The target was Immunity protein 8 from Bacteroidota.

Target sequence: MEDLIERVWEHSQNNPEGFTLNLETLRPVKFGISVAYFETQNSHDKESLEKVISHALRHEKIVGGWLNYGNGKFYFDSVRIFKNSELEEAIEFAKDNEQLKIYDLTNLKEINIAKG

Starting nanobody, numbered sequentially along the chain: QVQLVETGGGLVQPGGSLRLSCTASGFTDGDYMDNWVRQAPGKGLEWLSGIITGIGKPYYADSVKGRFTISRDNAKNTLYLQMNSLQPDDTAVYFCARSSQTGYGPRFDYWGQGTQVTVSS

Backbone model:
């Protein structure tokens, strides 16, 4: 656990442009649609990163990270990856997890979730 | 209409220095990250450095730490890249790019036209 926390933390310092990381391989996830779980929101320190990693290990074993330009803090999420052919499923999962946006890793773009 | 315009490219000898500029216009107020990205001949894009416009916090790729310095003049809405100790491997088209927010991966919403930097004896 401690080694994994430090590895993910160091990864965030070296990848301010954002990342999606497979915790088993420690390699970037390059394809699919990444959608965050509700339970890991607002995680930007090592204590909360531990909780994100624990959640991810019980689920998809994938952590996403993003830099908040407003405060300069790096945030971590437990994420689920959908195939690009599963866009509708990804949108429904995002709604169930109160996410307004999802990230298309394949095409390197953000998709806004429409209301209703 | 939003626009990013790079200047300052050119020919420089190995070990030399060059300063790139990028002027932004037409953007709404908000928090952005301004970035320098380069593309060497026949290669993919390489992110080099970024700076958050509001708080001025800089970030660097390991490959350029200690040699390149990113900065901004907020009054002129101008981004700079000071490049020192240049080597032939730094030869590339250098782009400025502006991001509105990161996602779980790289995202560059707006791009300049690029400026050529050539390092050769």
């Amino acid at each position: 656990m401690e080694d994994l926390i430090e590895r993910v933390w160091e990864h965030s310092q070296n990848n301010p442009e954002g990342f999606t990381l497979n915790l088993e391989t420690l390699r970037p996830v390059k394809f699919g649609i990444s959608v965050a779980y509700f339970e890991t929101q607002n995680s930007h320190d090592k204590e909360s990163l531990e909780k994100v990693i624990s959640h991810a290990l019980r689920h998809e074993k994938i952590v996403g990270g993003w830099l908040n330009y407003g405060n300069g803090k790096f945030y971590f999420d437990s994420v689920r990856i959908f195939k690009n052919s599963e866009l509708e499923e990804a949108i429904e999962f995002a709604k169930d997890n109160e996410q307004l946006k999802i990230y298309d890793l394949t095409n390197l773009k953000e998709i806004n979730i429409a209301k209703g | 209409q939003v626009q990013l315009v790079e200047t300052g490219g050119g020919l420089v000898q190995p070990g030399g220095s060059l300063r790139l500029s990028c002027t932004a216009s037409g953007f709404t107020d908000g928090d952005y990250m301004d970035n320098w990205v380069r593309q060497a001949p026949g290669k993919g894009l390489e992110w080099l450095s970024g700076i958050i416009t509001g708080i001025g916090k800089p970030y660097y790729a390991d490959s350029v730490k200690g040699r390149f310095t990113i900065s901004r003049d907020n009054a002129k809405n101008t981004l700079y890249l000071q490049m020192n100790s240049l080597q032939p491997d730094d030869t590339a088209v250098y782009f400025c790019a502006r991001s509105s927010q990161t996602g779980y991966g790289p995202r560059f919403d707006y791009w300049g036209q690029g400026t050529q930097v050539t390092v050769s004896s």

All structures and outcomes here were computed predictions, not laboratory measurements.

The first mutant was Y59A+T102N+Y104W. In the binder, Y59 (CDR2) lay against target P16 and L67, while T102 (CDR3) grazed target E17, W66 and E110. Binder Y104 (CDR3) nestled among target G64, G65, W66, V79 and Y103 and hydrogen-bonded to D77. The predicted effect was a large impairment. The mutant could not be placed reliably on the target, and no single change could be blamed.

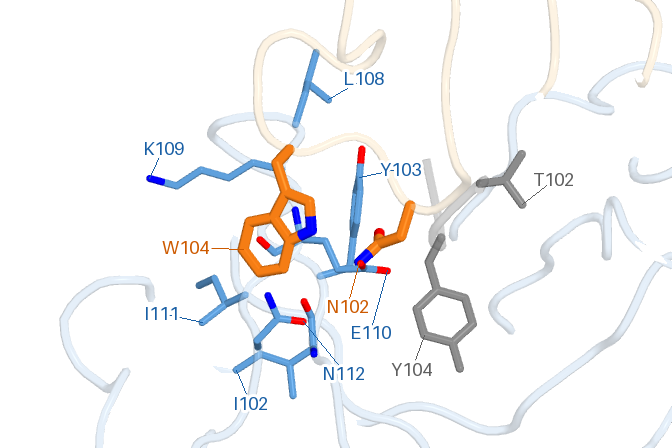
Y104W and T102N overlaid on the parent's pose, with old side chains gray, new ones orange, and target residues including Y103 and E110 blue. These views use one predicted model apiece and draw its polar contacts as dashes; the text goes by what most predictions agree on, which may be fewer bonds.

Y104R alone put a cation in place of the ring beside target D77. If it were made, binding would probably be compromised, the prediction indicated. The arginine formed a salt bridge with target D77 and hydrogen-bonded to S34, but lacked the packing on G65 and W66. Pairing charges apparently did not repay the loss of the ring's fit in this parent.

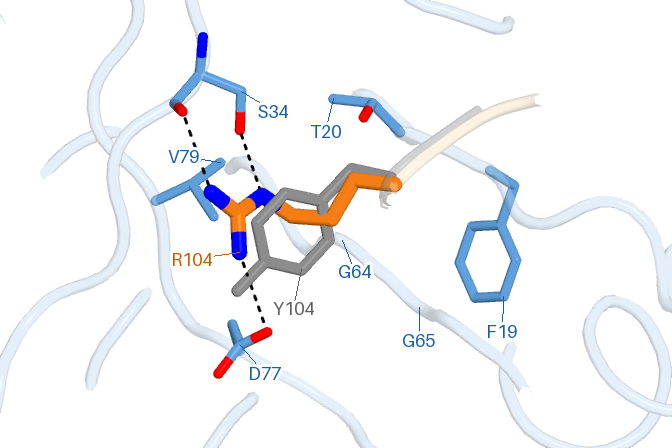
Y104R among target T20, S34, G65 and D77.

T102V replaced a hydroxyl with a methyl at the fringe of target E17, W66 and E110. Predicted affinity fell relative to the parent. No dependable pose emerged, and the threonine's faint contacts did not explain the loss.

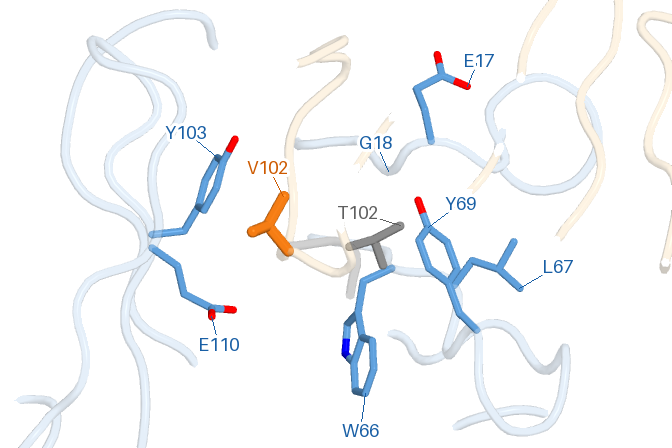
T102V near target E17, W66 and E110.

S99Y+Y104Q enlarged a CDR3 serine resting on target Y69 and removed the ring beside target W66 and D77. The computed call was greatly weakened binding, with no trustworthy pose. Crowding at the first site or lost packing at the second could have been responsible.

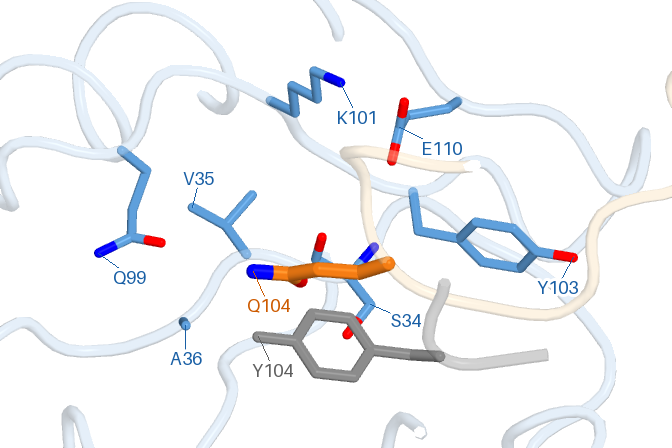
Y104Q overlaid on the parent's pose, with target S34, K101 and Y103.

T102V+Y104V put valines at the lightly engaged threonine and at the tyrosine bonded to target D77. Relative to the parent, this made a far poorer predicted binder. Its placement was uncertain, but valine could presumably supply neither the tyrosine's reach nor its side-chain hydrogen bond.

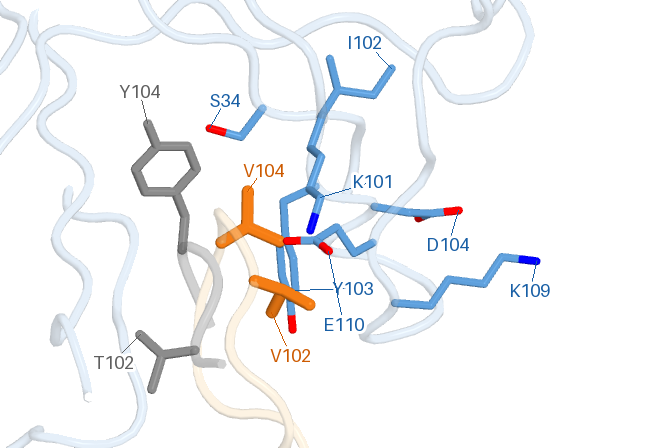
T102V+Y104V overlaid on the parent's pose, with target K101, Y103 and E110.

T102W placed a large aromatic group where threonine had skimmed target W66. The prediction was a probable wash, and the parent was kept. The tryptophan packed against target W66, K101 and I102, while binder Q101 lost its hydrogen bond to the target L67 backbone. Gain and loss may have cancelled.

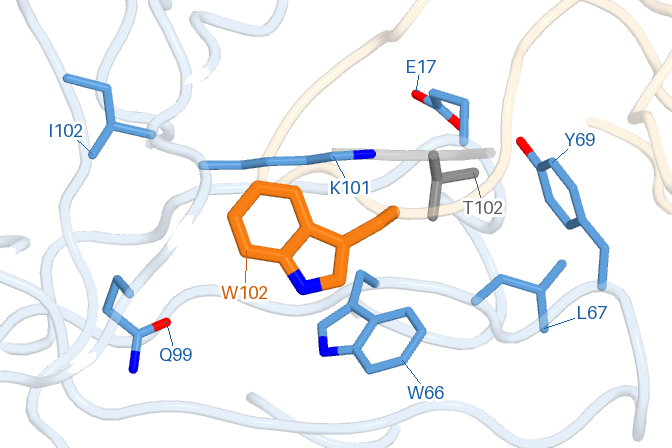
T102W beside target W66, K101 and I102.

I52P+Y104K changed a CDR2 isoleucine touching target L67 and Y69, along with the tyrosine at target D77. If these changes were made, binding would be expected to suffer. The proline retained only Y69, and the lysine made just a salt bridge to D77. New contacts elsewhere, with target Q13 and G70, seemingly could not replace the lost packing.

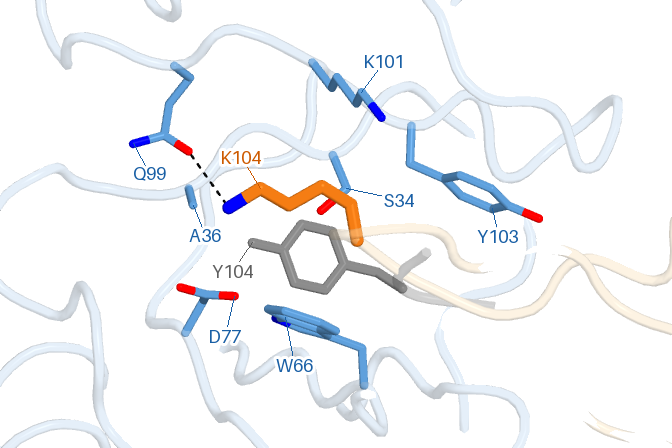
Y104K near target W66, D77 and Y103.

I52M+I55N+P106W altered binder I52, on target L67 and Y69, and its CDR2 neighbour I55, which brushed the target's G70–G72 loop. It also replaced the CDR3 proline lying on target E17. Predicted affinity dropped steeply, and no pose was convincing. Added bulk or lost loop rigidity may have contributed, but the changes were not separated.

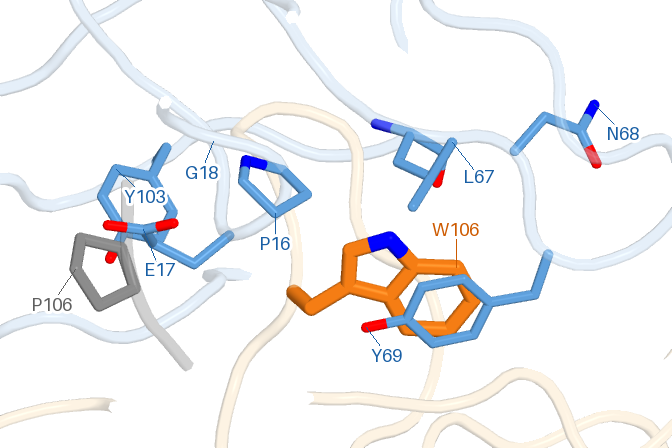
P106W overlaid on the parent's pose, with target P16, E17 and Y103.

Y59M+Q101L+Y104T removed the rings on target P16 and W66, plus the CDR3 glutamine bonded to the target L67 backbone. The computed call was much weaker binding. With no settled pose to inspect, the combined loss of aromatic packing and hydrogen bonds was only a plausible cause.

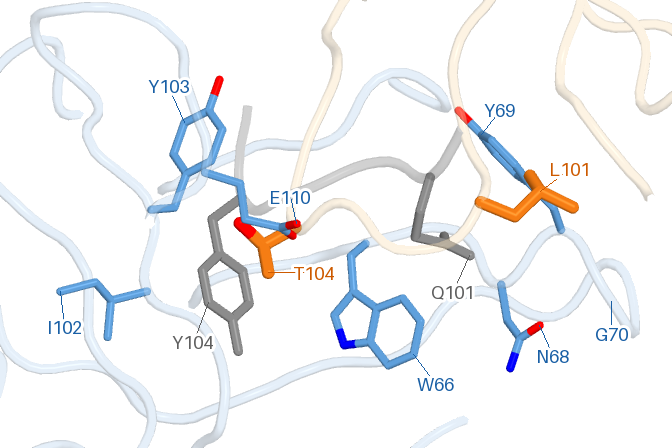
Q101L and Y104T overlaid on the parent's pose, with target W66, Y69 and Y103.

K57Y+Q101E+Y104N replaced binder residues that hydrogen-bonded to the target at G72 (from CDR2), L67 and D77, respectively. This made a far poorer predicted binder than the parent, with no reliable placement. Glutamate cannot donate a side-chain hydrogen bond as glutamine does, which may have compounded the loss of the Y104 ring.

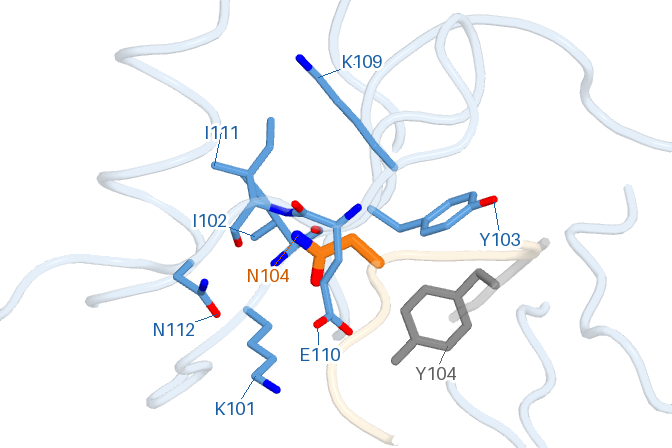
Y104N overlaid on the parent's pose, with target K101, Y103 and E110.

M33V+I52W+Y59I reshaped the CDR1 and CDR2 side chains covering target P16, L67 and Y69. A severe impairment was predicted, and the binding geometry was unresolved. Since CDR3 was unchanged, this suggested that the patch needed particular shapes as well as hydrophobicity.

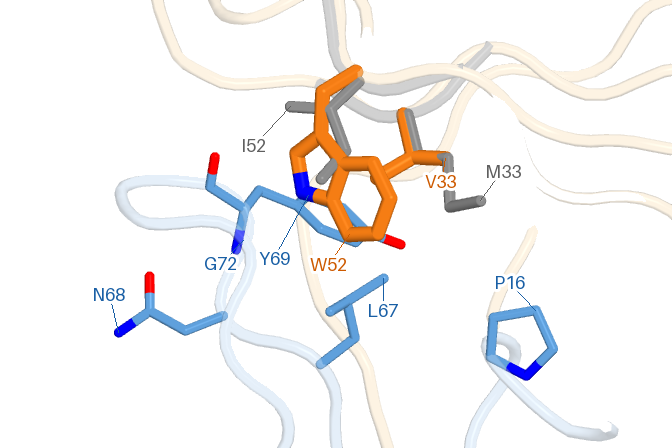
M33V and I52W overlaid on the parent's pose, with target P16, L67 and Y69.

R107N removed a CDR3 charge that only just reached target E17. If it were made, binding would be expected to stay about the same, and it was not carried forward. The asparagine sat loosely by target L108, K109 and E110, and binder Q101 lost contacts with target L67 and Y69. Neither side chain at 107 appeared to contribute much.

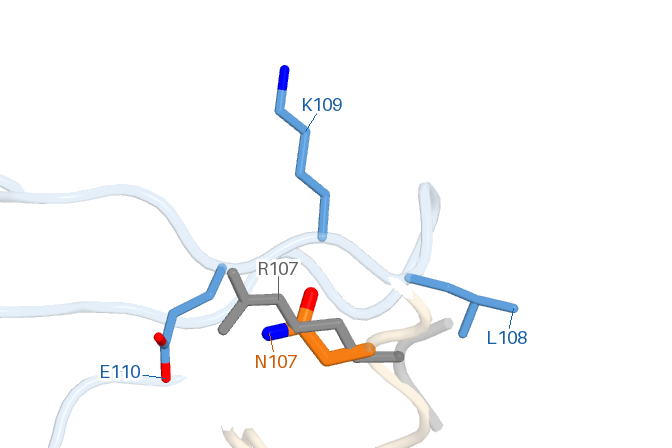
R107N near target L108, K109 and E110.

T102I introduced a larger, nonpolar branched side chain at the edge of target E17, W66 and E110. Computed affinity fell, and the pose was doubtful. As with valine, losing the hydroxyl may have carried a cost, one that tryptophan had offset through new packing.

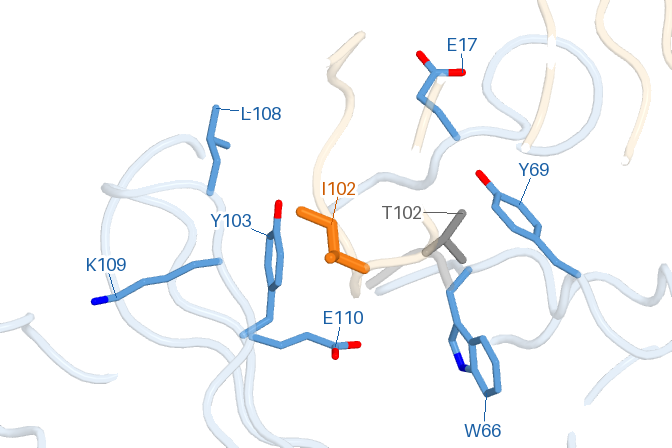
T102I near target E17, W66 and E110.

G103Y added a ring to a CDR3 glycine that scarcely met target E17, G18, G65, W66 and Y103. The computed call was improved binding, and this mutant became the parent. The new tyrosine lay against target W66, K101 and E110, probably covering surface that glycine had left bare. Binder Y104 also traded a backbone hydrogen bond with target F19 for one with G65, and binder G105 lost its bond to target Y103.

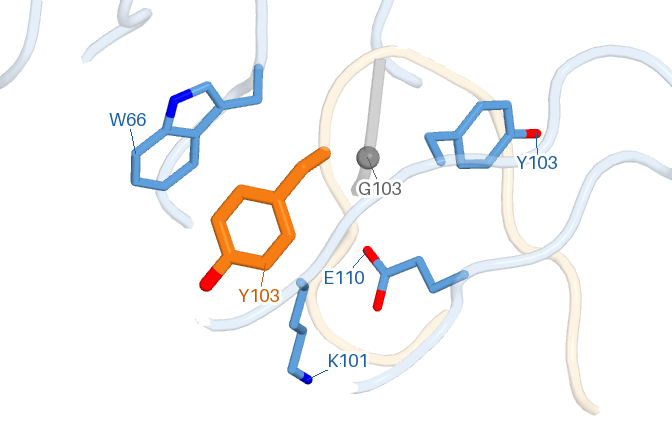
G103Y with target W66, K101, Y103 and E110.

Y104R+G105A+F108Y changed the tyrosine at target D77, a glycine skirting target E17–F19, and a CDR3 phenylalanine with no steady contact. Together they made a better predicted binder, which became the parent. Binder R104 formed a salt bridge with target D77 and packed against W66 and Y103. Binder A105 stayed peripheral, Y108 reached target E17, and framework W47 and D62 engaged target N14. Because Y104R alone had hurt earlier, the gain plausibly came from the accompanying changes or the new context.

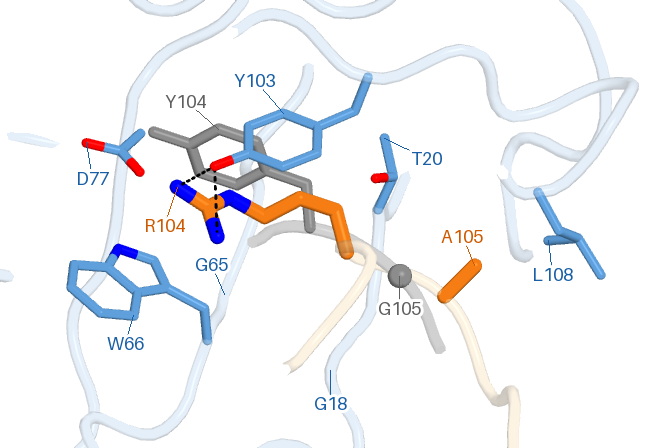
Y104R and G105A with target T20, W66, D77 and Y103.

S100E+R104Y changed a CDR3 serine that grazed target Y69 and restored tyrosine where arginine had paired with target D77. The prediction was an improvement, and both changes were carried forward. Binder Y104 regained packing on target G64 and G65 and hydrogen-bonded to D77. Binder E100 bonded to target Y69 through its own backbone, and Q101 recovered bonds to the target L67 and Y69 backbone. The ring's fit was a likely contributor, though neither change was isolated.

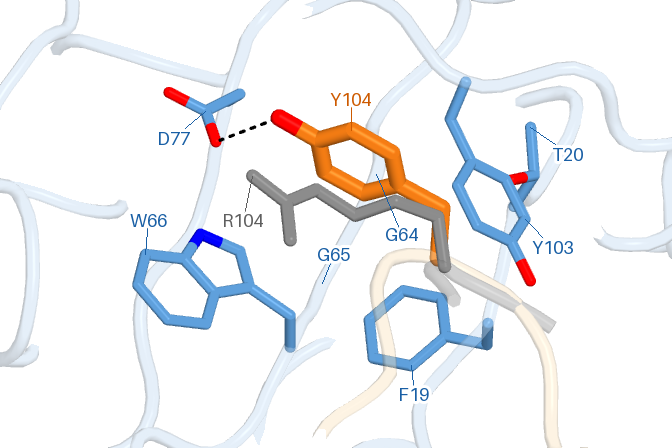
R104Y among target G64, G65, W66 and D77.

T102S+Y103L trimmed the binder threonine, now hydrogen-bonded to target Y103, and replaced the binder tyrosine that lay on target W66 and bonded to E110. If these were made, binding would be expected to weaken, so the parent stayed. The leucine still touched target W66 and Y103 but lost E110, and the serine made only glancing contacts. The missing hydrogen bonds probably mattered.

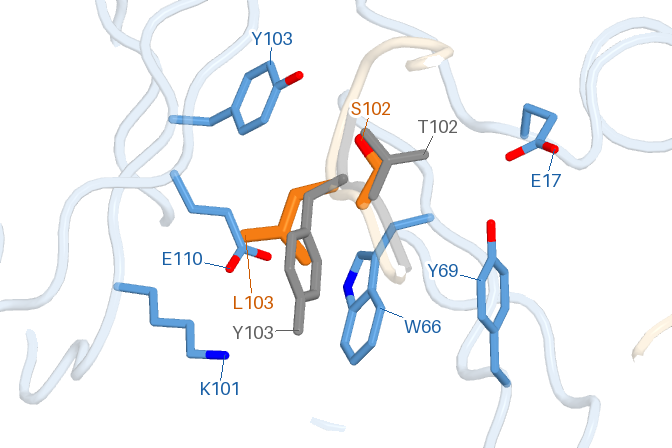
T102S+Y103L with target W66, Y103 and E110.

The best design overall was S100E+G103Y+G105A+F108Y, predicted to bind far better than the start, with a confidently modelled interface.

Final sequence: QVQLVETGGGLVQPGGSLRLSCTASGFTDGDYMDNWVRQAPGKGLEWLSGIITGIGKPYYADSVKGRFTISRDNAKNTLYLQMNSLQPDDTAVYFCARSEQTYYAPRYDYWGQGTQVTVSS

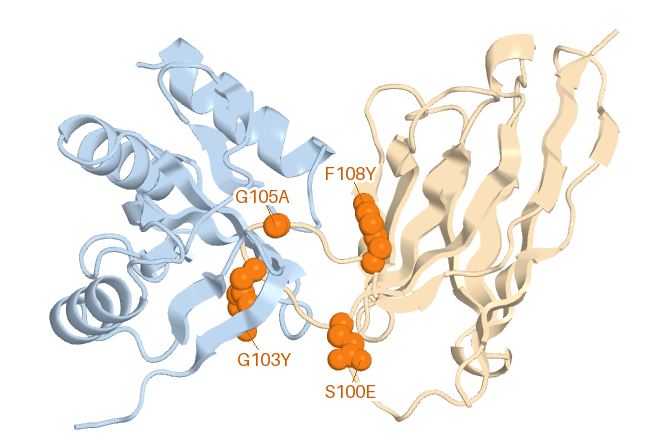
The final complex, with the target pale blue, the binder pale orange and side chains differing from the start as orange spheres.

The predictions favored an aromatic CDR3 against the target's strands. Tyrosine at binder 104 combined packing on target G64–W66 with a hydrogen bond to D77, and tyrosine at binder 103 spanned target W66 and E110. Beside them, binder Q101 and T102 supplied hydrogen bonds, while P106 and Y108 covered target E17. Binder M33, I52 and Y59 provided a shaped hydrophobic surface for target P16, L67 and Y69.

The predictions disfavored valine or isoleucine at binder 102, wholesale reshaping of that hydrophobic surface, and most mutants lacking Y104, although nearly all of those carried other changes. Arginine at 104 was tolerated in one combination, but the best predicted design had tyrosine there.